# Nanobody variants against a Woeseia water stress and hypersensitive response domain-containing protein

Target sequence: MSLLFSACASQGPAIESPVVEISSIELLELNLRRQTFRLHFDVANPNPFPLPVKSVQYTVFLESRQFASGETGSRFTVPARGESTFDISVDLDLMSTAASFASLLRSGTSRPIPYQVNGSVAVGIPFTPPLRFTQDGTILVR

Starting nanobody, numbered sequentially along the chain: DVQLQASGGGSVQAGGSLRLSCVASQNITNSNSLGWYRQVPGSQRERVALIASDKLIYAGSVEGRFTISRDNAKNSIYLQMNNLKPEDSAVYYCRAKLYGKYWGQGTQVTVSS

In silico complex, binder last:
């Protein structure tokens, strides 16, 4: 009997996923073999209660190519109906296919770069599975 | 450079309605963060309504009364304000996040009891 299951499947989740987007990319270090970038993320919480974030698992694409993936261990709270931020660092090896990202990021100081980010947010709320997110956008390199 | 022009403010009696408009000088289609904020003299600017990607987020004091929307074809952001209360009186500012965060000049809303 699929009608009961269909009705349950049409309801939204009790906790809405946060909106995670990249607000900026910052060049930290440049040398002959390695470049270090910092990605700044904004997190918006649509829920009427705070989200105590335990970790964020992320994958970042620049122009449809995977640029970075990982997980933060830092804890922070996103206020009810509010915003917070977190940062990650990305090291590029200029002796590999990562060299093309260095060129792309340099062009991003003058034109916006399209990005995609997806992943999940682990929250300190009992019996709550990680909250998945997906976001597209554009950024300039600073 | 991105400029935002807010308009539509005015004076209205409690219970009335106003619709604020904000026109951007550049395409807003790819913006994931468009919002309306308000400020009374001597206070910090507070967020009233936000489009965060596909989510609409409202301050608790305006939920159910205010509606934020966007029209990408007109590069415009709107705030429909219904059942206005004297405590809604403020200068209202639009904000857009494109490849930076940009603020409009304010538009005054005055609600008399």
């Amino acid at each position: 009997m699929s009608l009961l299951f269909s009705a349950c499947a049409s309801q939204g989740p009790a906790i809405e996923s946060p909106v995670v987007e990249i607000s900026s990319i910052e060049l930290l270090e440049l040398n002959l073999r390695r470049q270090t970038f910092r990605l700044h993320f904004d997190v918006a919480n649509p829920n009427p209660f705070p989200l105590p974030v335990k970790s964020v698992q992320y994958t970042v694409f620049l122009e449809s190519r995977q640029f970075a993936s990982g997980e933060t261990g830092s804890r922070f709270t996103v206020p009810a109906r509010g915003e917070s931020t977190f940062d990650i660092s990305v090291d590029l090896d200029l002796m590999s296919t990562a060299a093309s990202f260095a060129s792309l990021l340099r062009s991003g100081t003058s034109r916006p770069i399209p990005y995609q980010v997806n992943g999940s947010v682990a929250v300190g709320i009992p019996f709550t599975p990680p909250l998945r997110f997906t976001q597209d956008g554009t950024i300039l390199v600073r | 450079d991105v400029q935002l022009q807010a308009s539509g403010g005015g004076s209205v009696q409690a219970g009335g309605s106003l619709r604020l408009s904000c026109v951007a000088s550049q395409n807003i289609t790819n913006s994931n963060s468009l919002g309306w904020y308000r400020q009374v003299p001597g206070s910090q600017r507070e967020r009233v309504a936000l489009i965060a990607s596909d989510k609409l987020i409202y301050a608790g004091s305006v939920e159910g009364r205010f509606t934020i929307s966007r029209d990408n074809a007109k590069n415009s952001i709107y705030l429909q304000m219904n059942n206005l209360k004297p405590e809604d009186s403020a200068v209202y500012y639009c904000r857009a996040k494109l490849y930076g965060k940009y603020w409009g000049q304010g538009t005054q809303v005055t609600v008399s009891s």

All structures and binding effects described here are predicted by computation, and none has been measured.

## 1. Ser53→Asn + Ile57→Arg + Tyr99→Ala

The starting nanobody is the first baseline. In CDR2, Ser53 touches target Val19 and hydrogen-bonds to Gln135, while Ile57 rests on target Ala44, Pro46 and Arg81. Tyr99, in CDR3, lies against target Pro112, Ile139 and Leu140.

The mutant ranks far lower and has no reliable pose. Lost packing and a positive charge beside target Arg81 may both contribute.

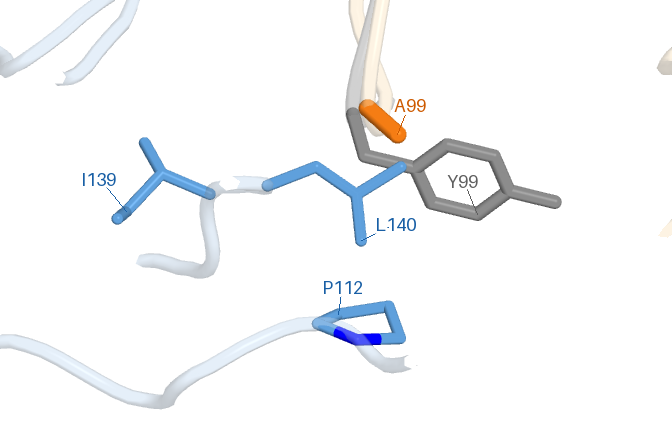
Tyr99→Ala overlaid on the earlier pose near target Pro112, Ile139 and Leu140, with the old side chain gray, the new one orange and target residues blue. These views use one predicted model apiece and draw its polar contacts as dashes; the discussion ignores those that don't recur across predictions.

## 2. Ser53→Glu

Ser53, which contacts target Val19 and Gln135, is replaced alone. The calculation disfavors the mutant and cannot place it with confidence. A longer, charged side chain probably fits poorly beside the valine.

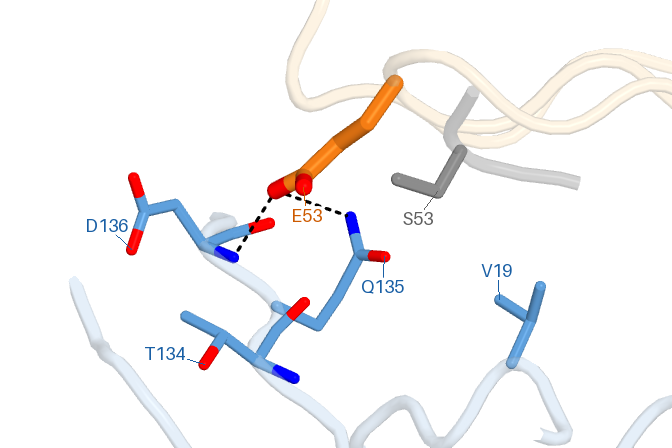
Ser53→Glu near target Val19, Gln135 and Asp136.

## 3. Asn32→Tyr

Asn32, in CDR1, has no persistent target contact in the baseline. This mutant ranks lower, with an uncertain binding mode. The original contacts do not explain the loss, though the ring may be too bulky.

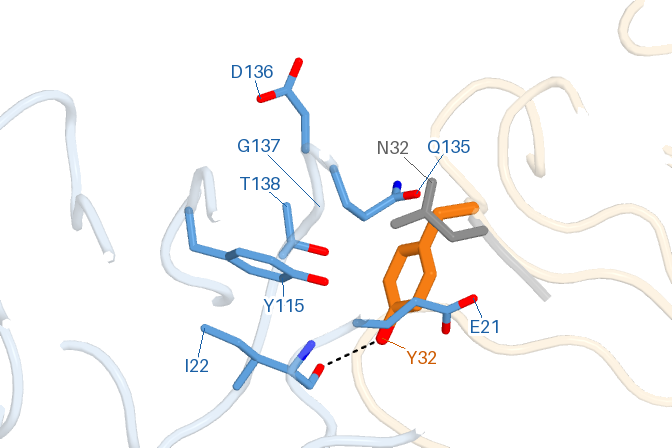
Asn32→Tyr near target Glu21, Gln135 and Asp136.

## 4. Ser33→Arg

Ser33, also in CDR1, only grazes Glu21 on a target strand. The replacement is strongly favored and enters the baseline.

Arg33 packs against Glu21 and forms salt bridges with it and target Glu83. Its length and positive charge appear to suit acids that serine cannot span. Binder Leu50 also gains packing on Glu83, and binder Tyr99 a hydrogen bond to target Thr138.

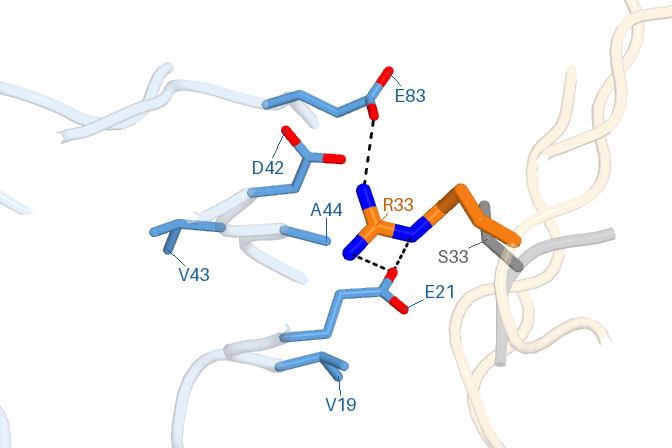
Ser33→Arg near target Glu21, Asp42 and Glu83.

## 5. Lys97→Thr

In the new baseline, Lys97 of CDR3 pairs with target Glu21, hydrogen-bonds to the Ile22 backbone and touches Ser23. The mutant ranks much lower, and its placement is unresolved. Threonine may be too short to reach polar partners on this surface.

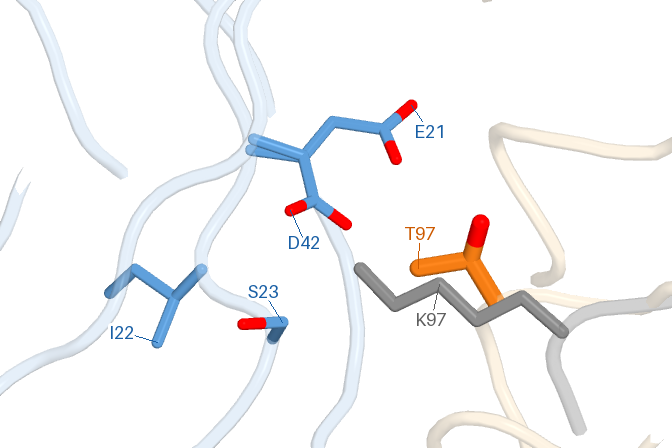
Lys97→Thr near target Glu21, Ile22 and Ser23.

## 6. Asn32→Gln + Arg33→Leu + Ser53→Gly

Asn32 now hydrogen-bonds to the backbone of target Asp136. Arg33 bridges target Glu21 and Glu83, and Ser53 bonds to target Gln135. The calculation strongly disfavors the combination.

Gln32 engages target Glu21 and Gln135, Leu33 settles against target Val19, Glu21, Asp42 and Ala44, and Gly53 only brushes Val19. Binder Tyr58 loses its bond to target Arg81, and binder Tyr99 leaves target Thr138. The new packing apparently cannot offset the lost salt bridges and hydrogen bonds, though no replacement is isolated.

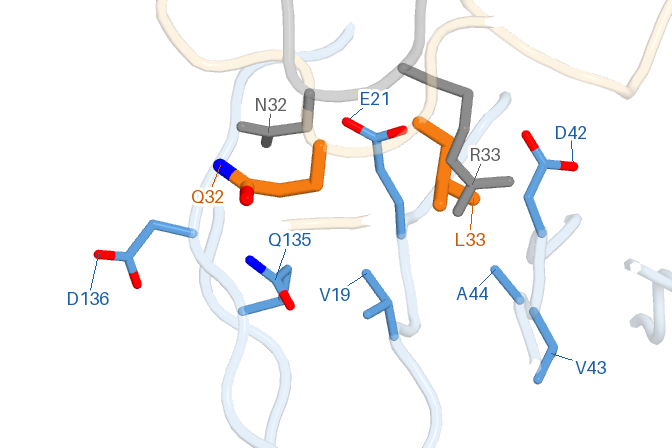
Arg33→Leu and Asn32→Gln near target Val19, Glu21 and Gln135.

## 7. Arg33→Leu + Leu50→Val + Ala52→Ile

Alongside the Arg33 salt bridges, CDR2 residues Leu50 and Ala52 lean on target Glu83 and Val19, respectively. The mutant ranks far below the baseline and yields no dependable complex. Loss of the charge is one plausible cause, and crowding at position 52 is another.

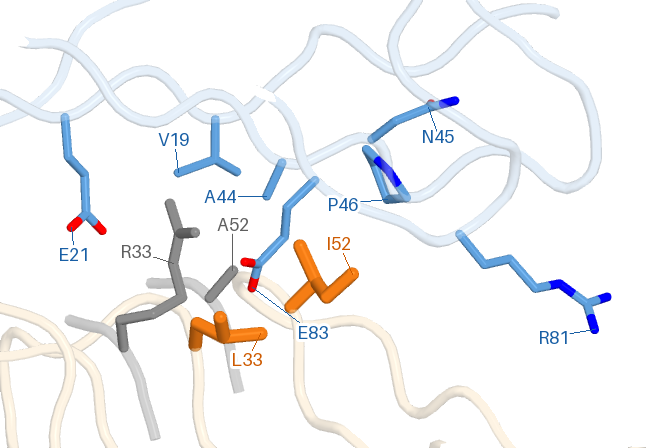
Arg33→Leu and Ala52→Ile near target Val19, Glu21 and Glu83.

## 8. Arg33→Ser + Lys97→Gly + Gly100→Glu

Arg33 and Lys97 both pair with target Glu21, whereas Gly100 in CDR3 has no lasting contact. This set is heavily disfavored, and its pose is uncertain. Removing both positive partners of Glu21 could account for the result, so it says little about Glu100.

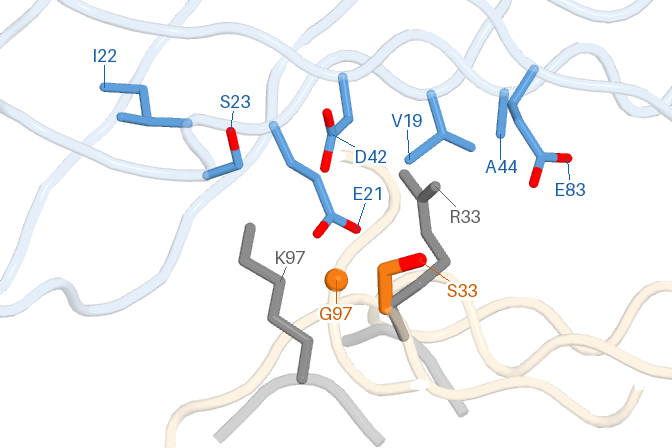
Arg33→Ser and Lys97→Gly near target Glu21, Ser23 and Glu83.

## 9. Arg33→Thr + Leu50→Gly + Lys101→Tyr

Arg33 and Leu50 both contact target Glu83, and Lys101 in CDR3 forms a salt bridge with target Asp42. The mutant ranks much lower.

Thr33 offers only a hydrogen bond to target Glu21, and Gly50 loses touch with the target. Tyr101 bonds to Asp42 and packs against it and target Ser23. Binder Asn32 and Arg47 gain bonds to target Gln135 and Gly82, respectively, while binder Tyr99 releases target Thr138. The losses around Glu83 may outweigh these gains.

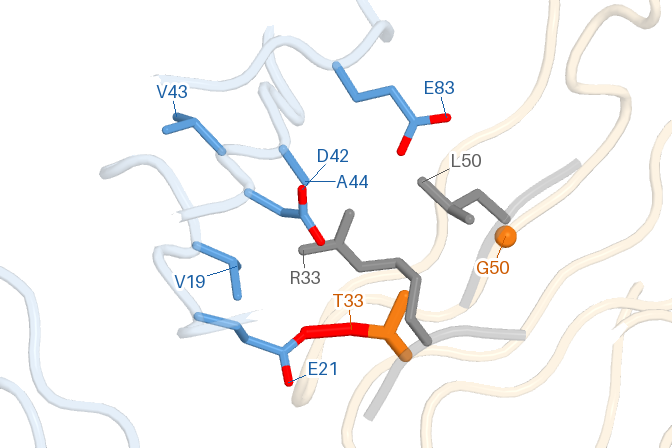
Arg33→Thr and Leu50→Gly near target Glu21 and Glu83.

## 10. Arg33→Ser + Ala52→Ser + Ile57→Leu

Arg33 spans the target glutamates, Ala52 touches target Val19, and Ile57 sits against target Pro46 and Arg81. The calculation strongly disfavors this mutant and finds no clear binding mode. Reversing the beneficial Arg33 replacement probably contributes, which obscures the effects of the milder CDR2 changes.

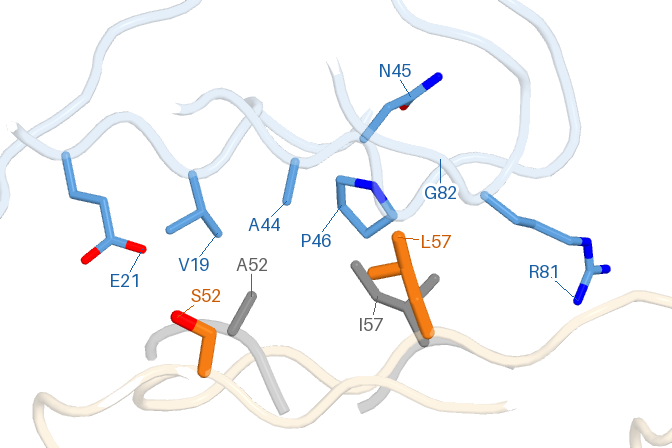
Ile57→Leu and Ala52→Ser overlaid on the earlier pose near target Val19, Pro46 and Arg81.

## 11. Asn32→Lys

Asn32, bonded to the backbone of target Asp136, is the only residue changed. The mutant ranks far lower.

Lys32 lies against target Glu21 without forming a salt bridge. Binder Lys97 loses its own bridge to Glu21, and binder Ala52 and Tyr99 lose target Val19 and Pro112, respectively. The longer side chain seems to give up the backbone bond and unsettle the wider interface.

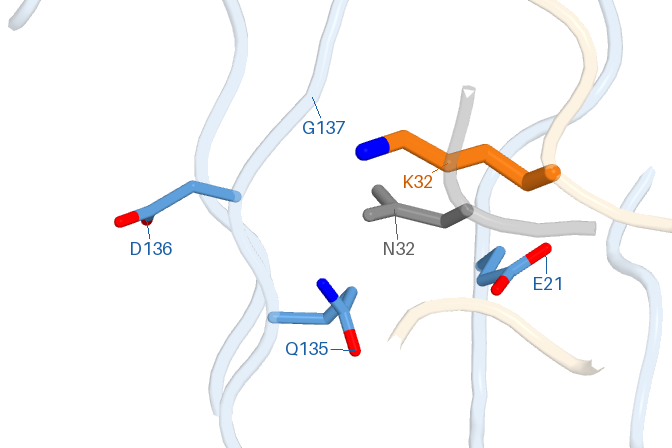
Asn32→Lys near target Glu21, Gln135 and Asp136.

## 12. Asn32→Asp

This replacement keeps the size of the residue bonded to target Asp136 but exchanges its amide for a carboxylate. It is strongly disfavored, leaving the pose in doubt. Aspartate lacks a side-chain hydrogen-bond donor and may be repelled by nearby target acids. Together with the tyrosine and lysine results, this suggests a need for a compact, neutral donor.

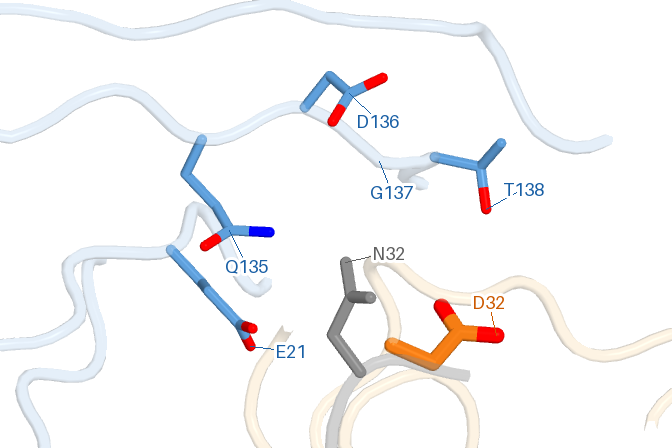
Asn32→Asp near target Glu21, Gln135 and Asp136.

## 13. Lys97→His

Lys97 contacts target Glu21, Ile22 and Ser23. The mutant ranks higher and becomes the baseline.

His97 hydrogen-bonds to target Asp42 instead. With binder Arg33 already serving Glu21, a charge at position 97 may be dispensable if the side chain reaches a polar partner, as histidine does and threonine presumably does not. The contacts alone do not show why histidine surpasses lysine.

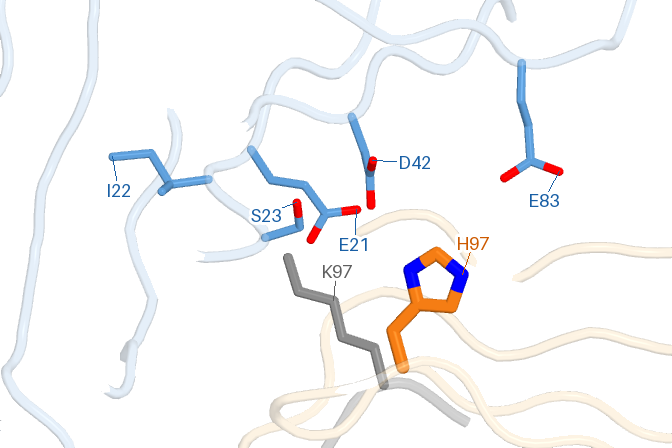
Lys97→His near target Glu21, Ser23 and Asp42.

## 14. Tyr99→Gly + Gly100→Glu + Lys101→Tyr

Tyr99 covers target Pro112, Thr138, Ile139 and Leu140 and hydrogen-bonds to Thr138. Gly100 has no stable partner, and Lys101 pairs with target Asp42. The calculation favors the mutant, and all three replacements are carried forward.

Gly99 makes a backbone-to-backbone hydrogen bond with target Leu140. Glu100 packs against Leu140 and forms a salt bridge with Arg142 in the same target loop. Tyr101 rests on and bonds to Asp42, while binder His97 switches to the target Ser23 backbone. Binder Arg47 and Ser53 add packing on target Glu83 and Val19, respectively, although binder Tyr58 loses its bond to target Arg81.

Removing the ring at position 99 may let CDR3 approach the loop more closely. The other two replacements appeared earlier in disfavored mutants, which shows how accompanying changes can obscure a residue's role.

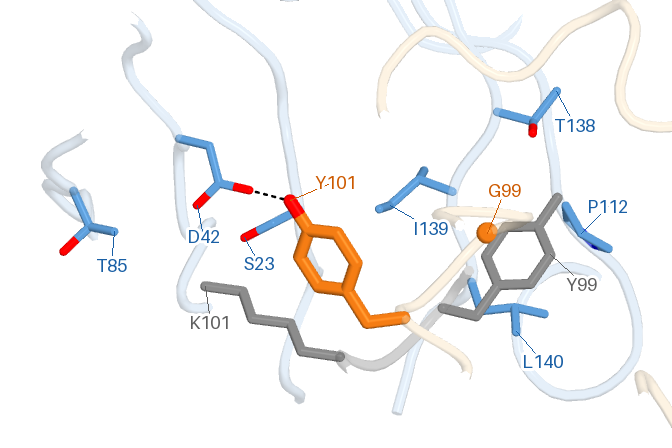
Tyr99→Gly and Lys101→Tyr near target Ser23, Asp42 and Leu140.

## 15. Gly99→Pro

Gly99 is linked to target Leu140 through the backbone. The mutant ranks far lower.

Pro99 packs against target Pro112, Ile139 and Leu140, but the backbone bond disappears, as does the salt bridge from binder Glu100 to target Arg142. Proline's rigidity and lack of a backbone NH probably prevent the arrangement that glycine allows.

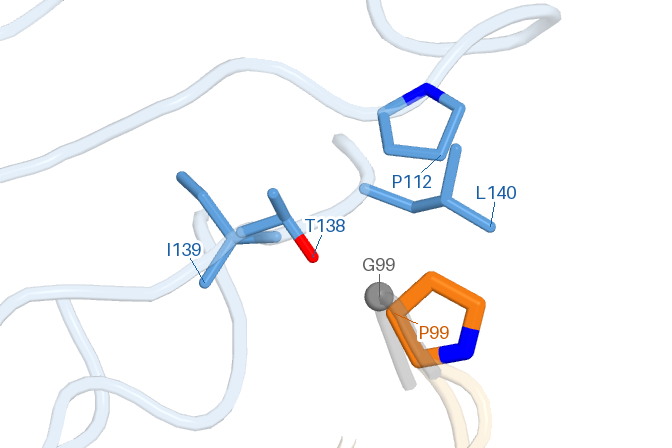
Gly99→Pro near target Pro112, Ile139 and Leu140.

## 16. Leu98→Phe

Leu98, in CDR3, makes only glancing contact with target Pro112 and Leu140. The mutant ranks about level with the baseline and is not retained. Phe98 merely skims Pro112, so the larger side chain apparently finds little to engage.

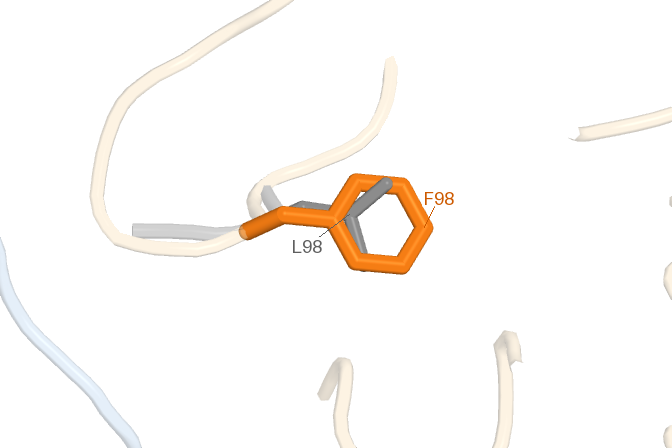
Leu98→Phe, with no target residue close enough to be drawn.

## 17. Tyr102→Ile

Tyr102, in CDR3, lightly touches target Leu140. The calculation shows little preference, and the baseline stands. Ile102 has no sustained target contact, consistent with a peripheral position.

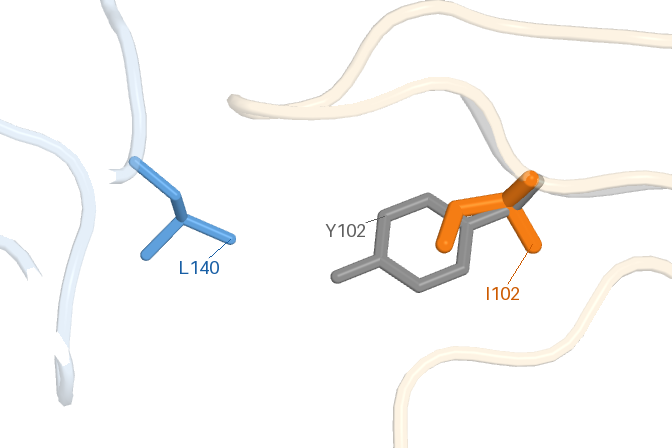
Tyr102→Ile near target Leu140.

## 18. Gly99→Tyr

This mutant restores the original tyrosine in place of the glycine bonded to target Leu140. It ranks lower.

Tyr99 packs against target Pro112 and Leu140 but lacks the backbone bond. This isolates a contribution from Gly99 in the remodeled CDR3, where backbone pairing seems to matter more than side-chain packing.

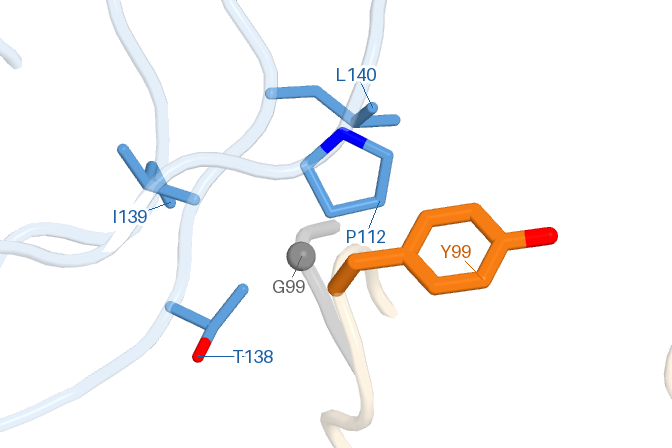
Gly99→Tyr near target Pro112, Ile139 and Leu140.

## Final design and target preferences

The best design is mutant 14, which carries Ser33→Arg + Lys97→His + Tyr99→Gly + Gly100→Glu + Lys101→Tyr. It ranks far above the starting nanobody, and its interface is predicted with confidence.

Final sequence: DVQLQASGGGSVQAGGSLRLSCVASQNITNSNRLGWYRQVPGSQRERVALIASDKLIYAGSVEGRFTISRDNAKNSIYLQMNNLKPEDSAVYYCRAHLGEYYWGQGTQVTVSS

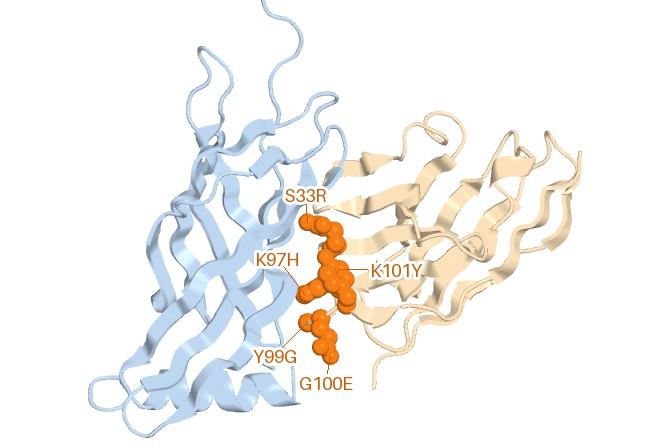
The final complex, with the target pale blue, the binder pale orange and side chains that differ from the start shown as orange spheres.

The predictions favor a long, positive side chain at binder position 33, spanning target Glu21 and Glu83. Beside it, they favor the compact, neutral Asn32, which bonds to target Gln135 and the Asp136 backbone. In CDR3, they favor histidine at 97, reaching target Ser23, and glycine at 99, pairing with the target Leu140 backbone. An acid at 100 facing target Arg142 and a tyrosine at 101 on target Asp42 fit this arrangement, although neither is tested alone. Positions 98 and 102 appear tolerant.

The remaining modeled contacts come from original residues. Small Ala52 and Ser53 sit on target Val19, hydrophobic Leu50 on target Glu83, and Ile57 on target Ala44, Pro46 and Arg81. Binder Arg47, Lys55 and Glu63 complement the charges of target Glu83, Glu16 and Arg81, respectively. Of these binder residues, only Ser53 is varied on its own.

The predictions argue against bulk or charge at binder position 32, loss of the arginine at 33, glutamate at 53, threonine at 97, and proline or tyrosine at 99 in the final CDR3.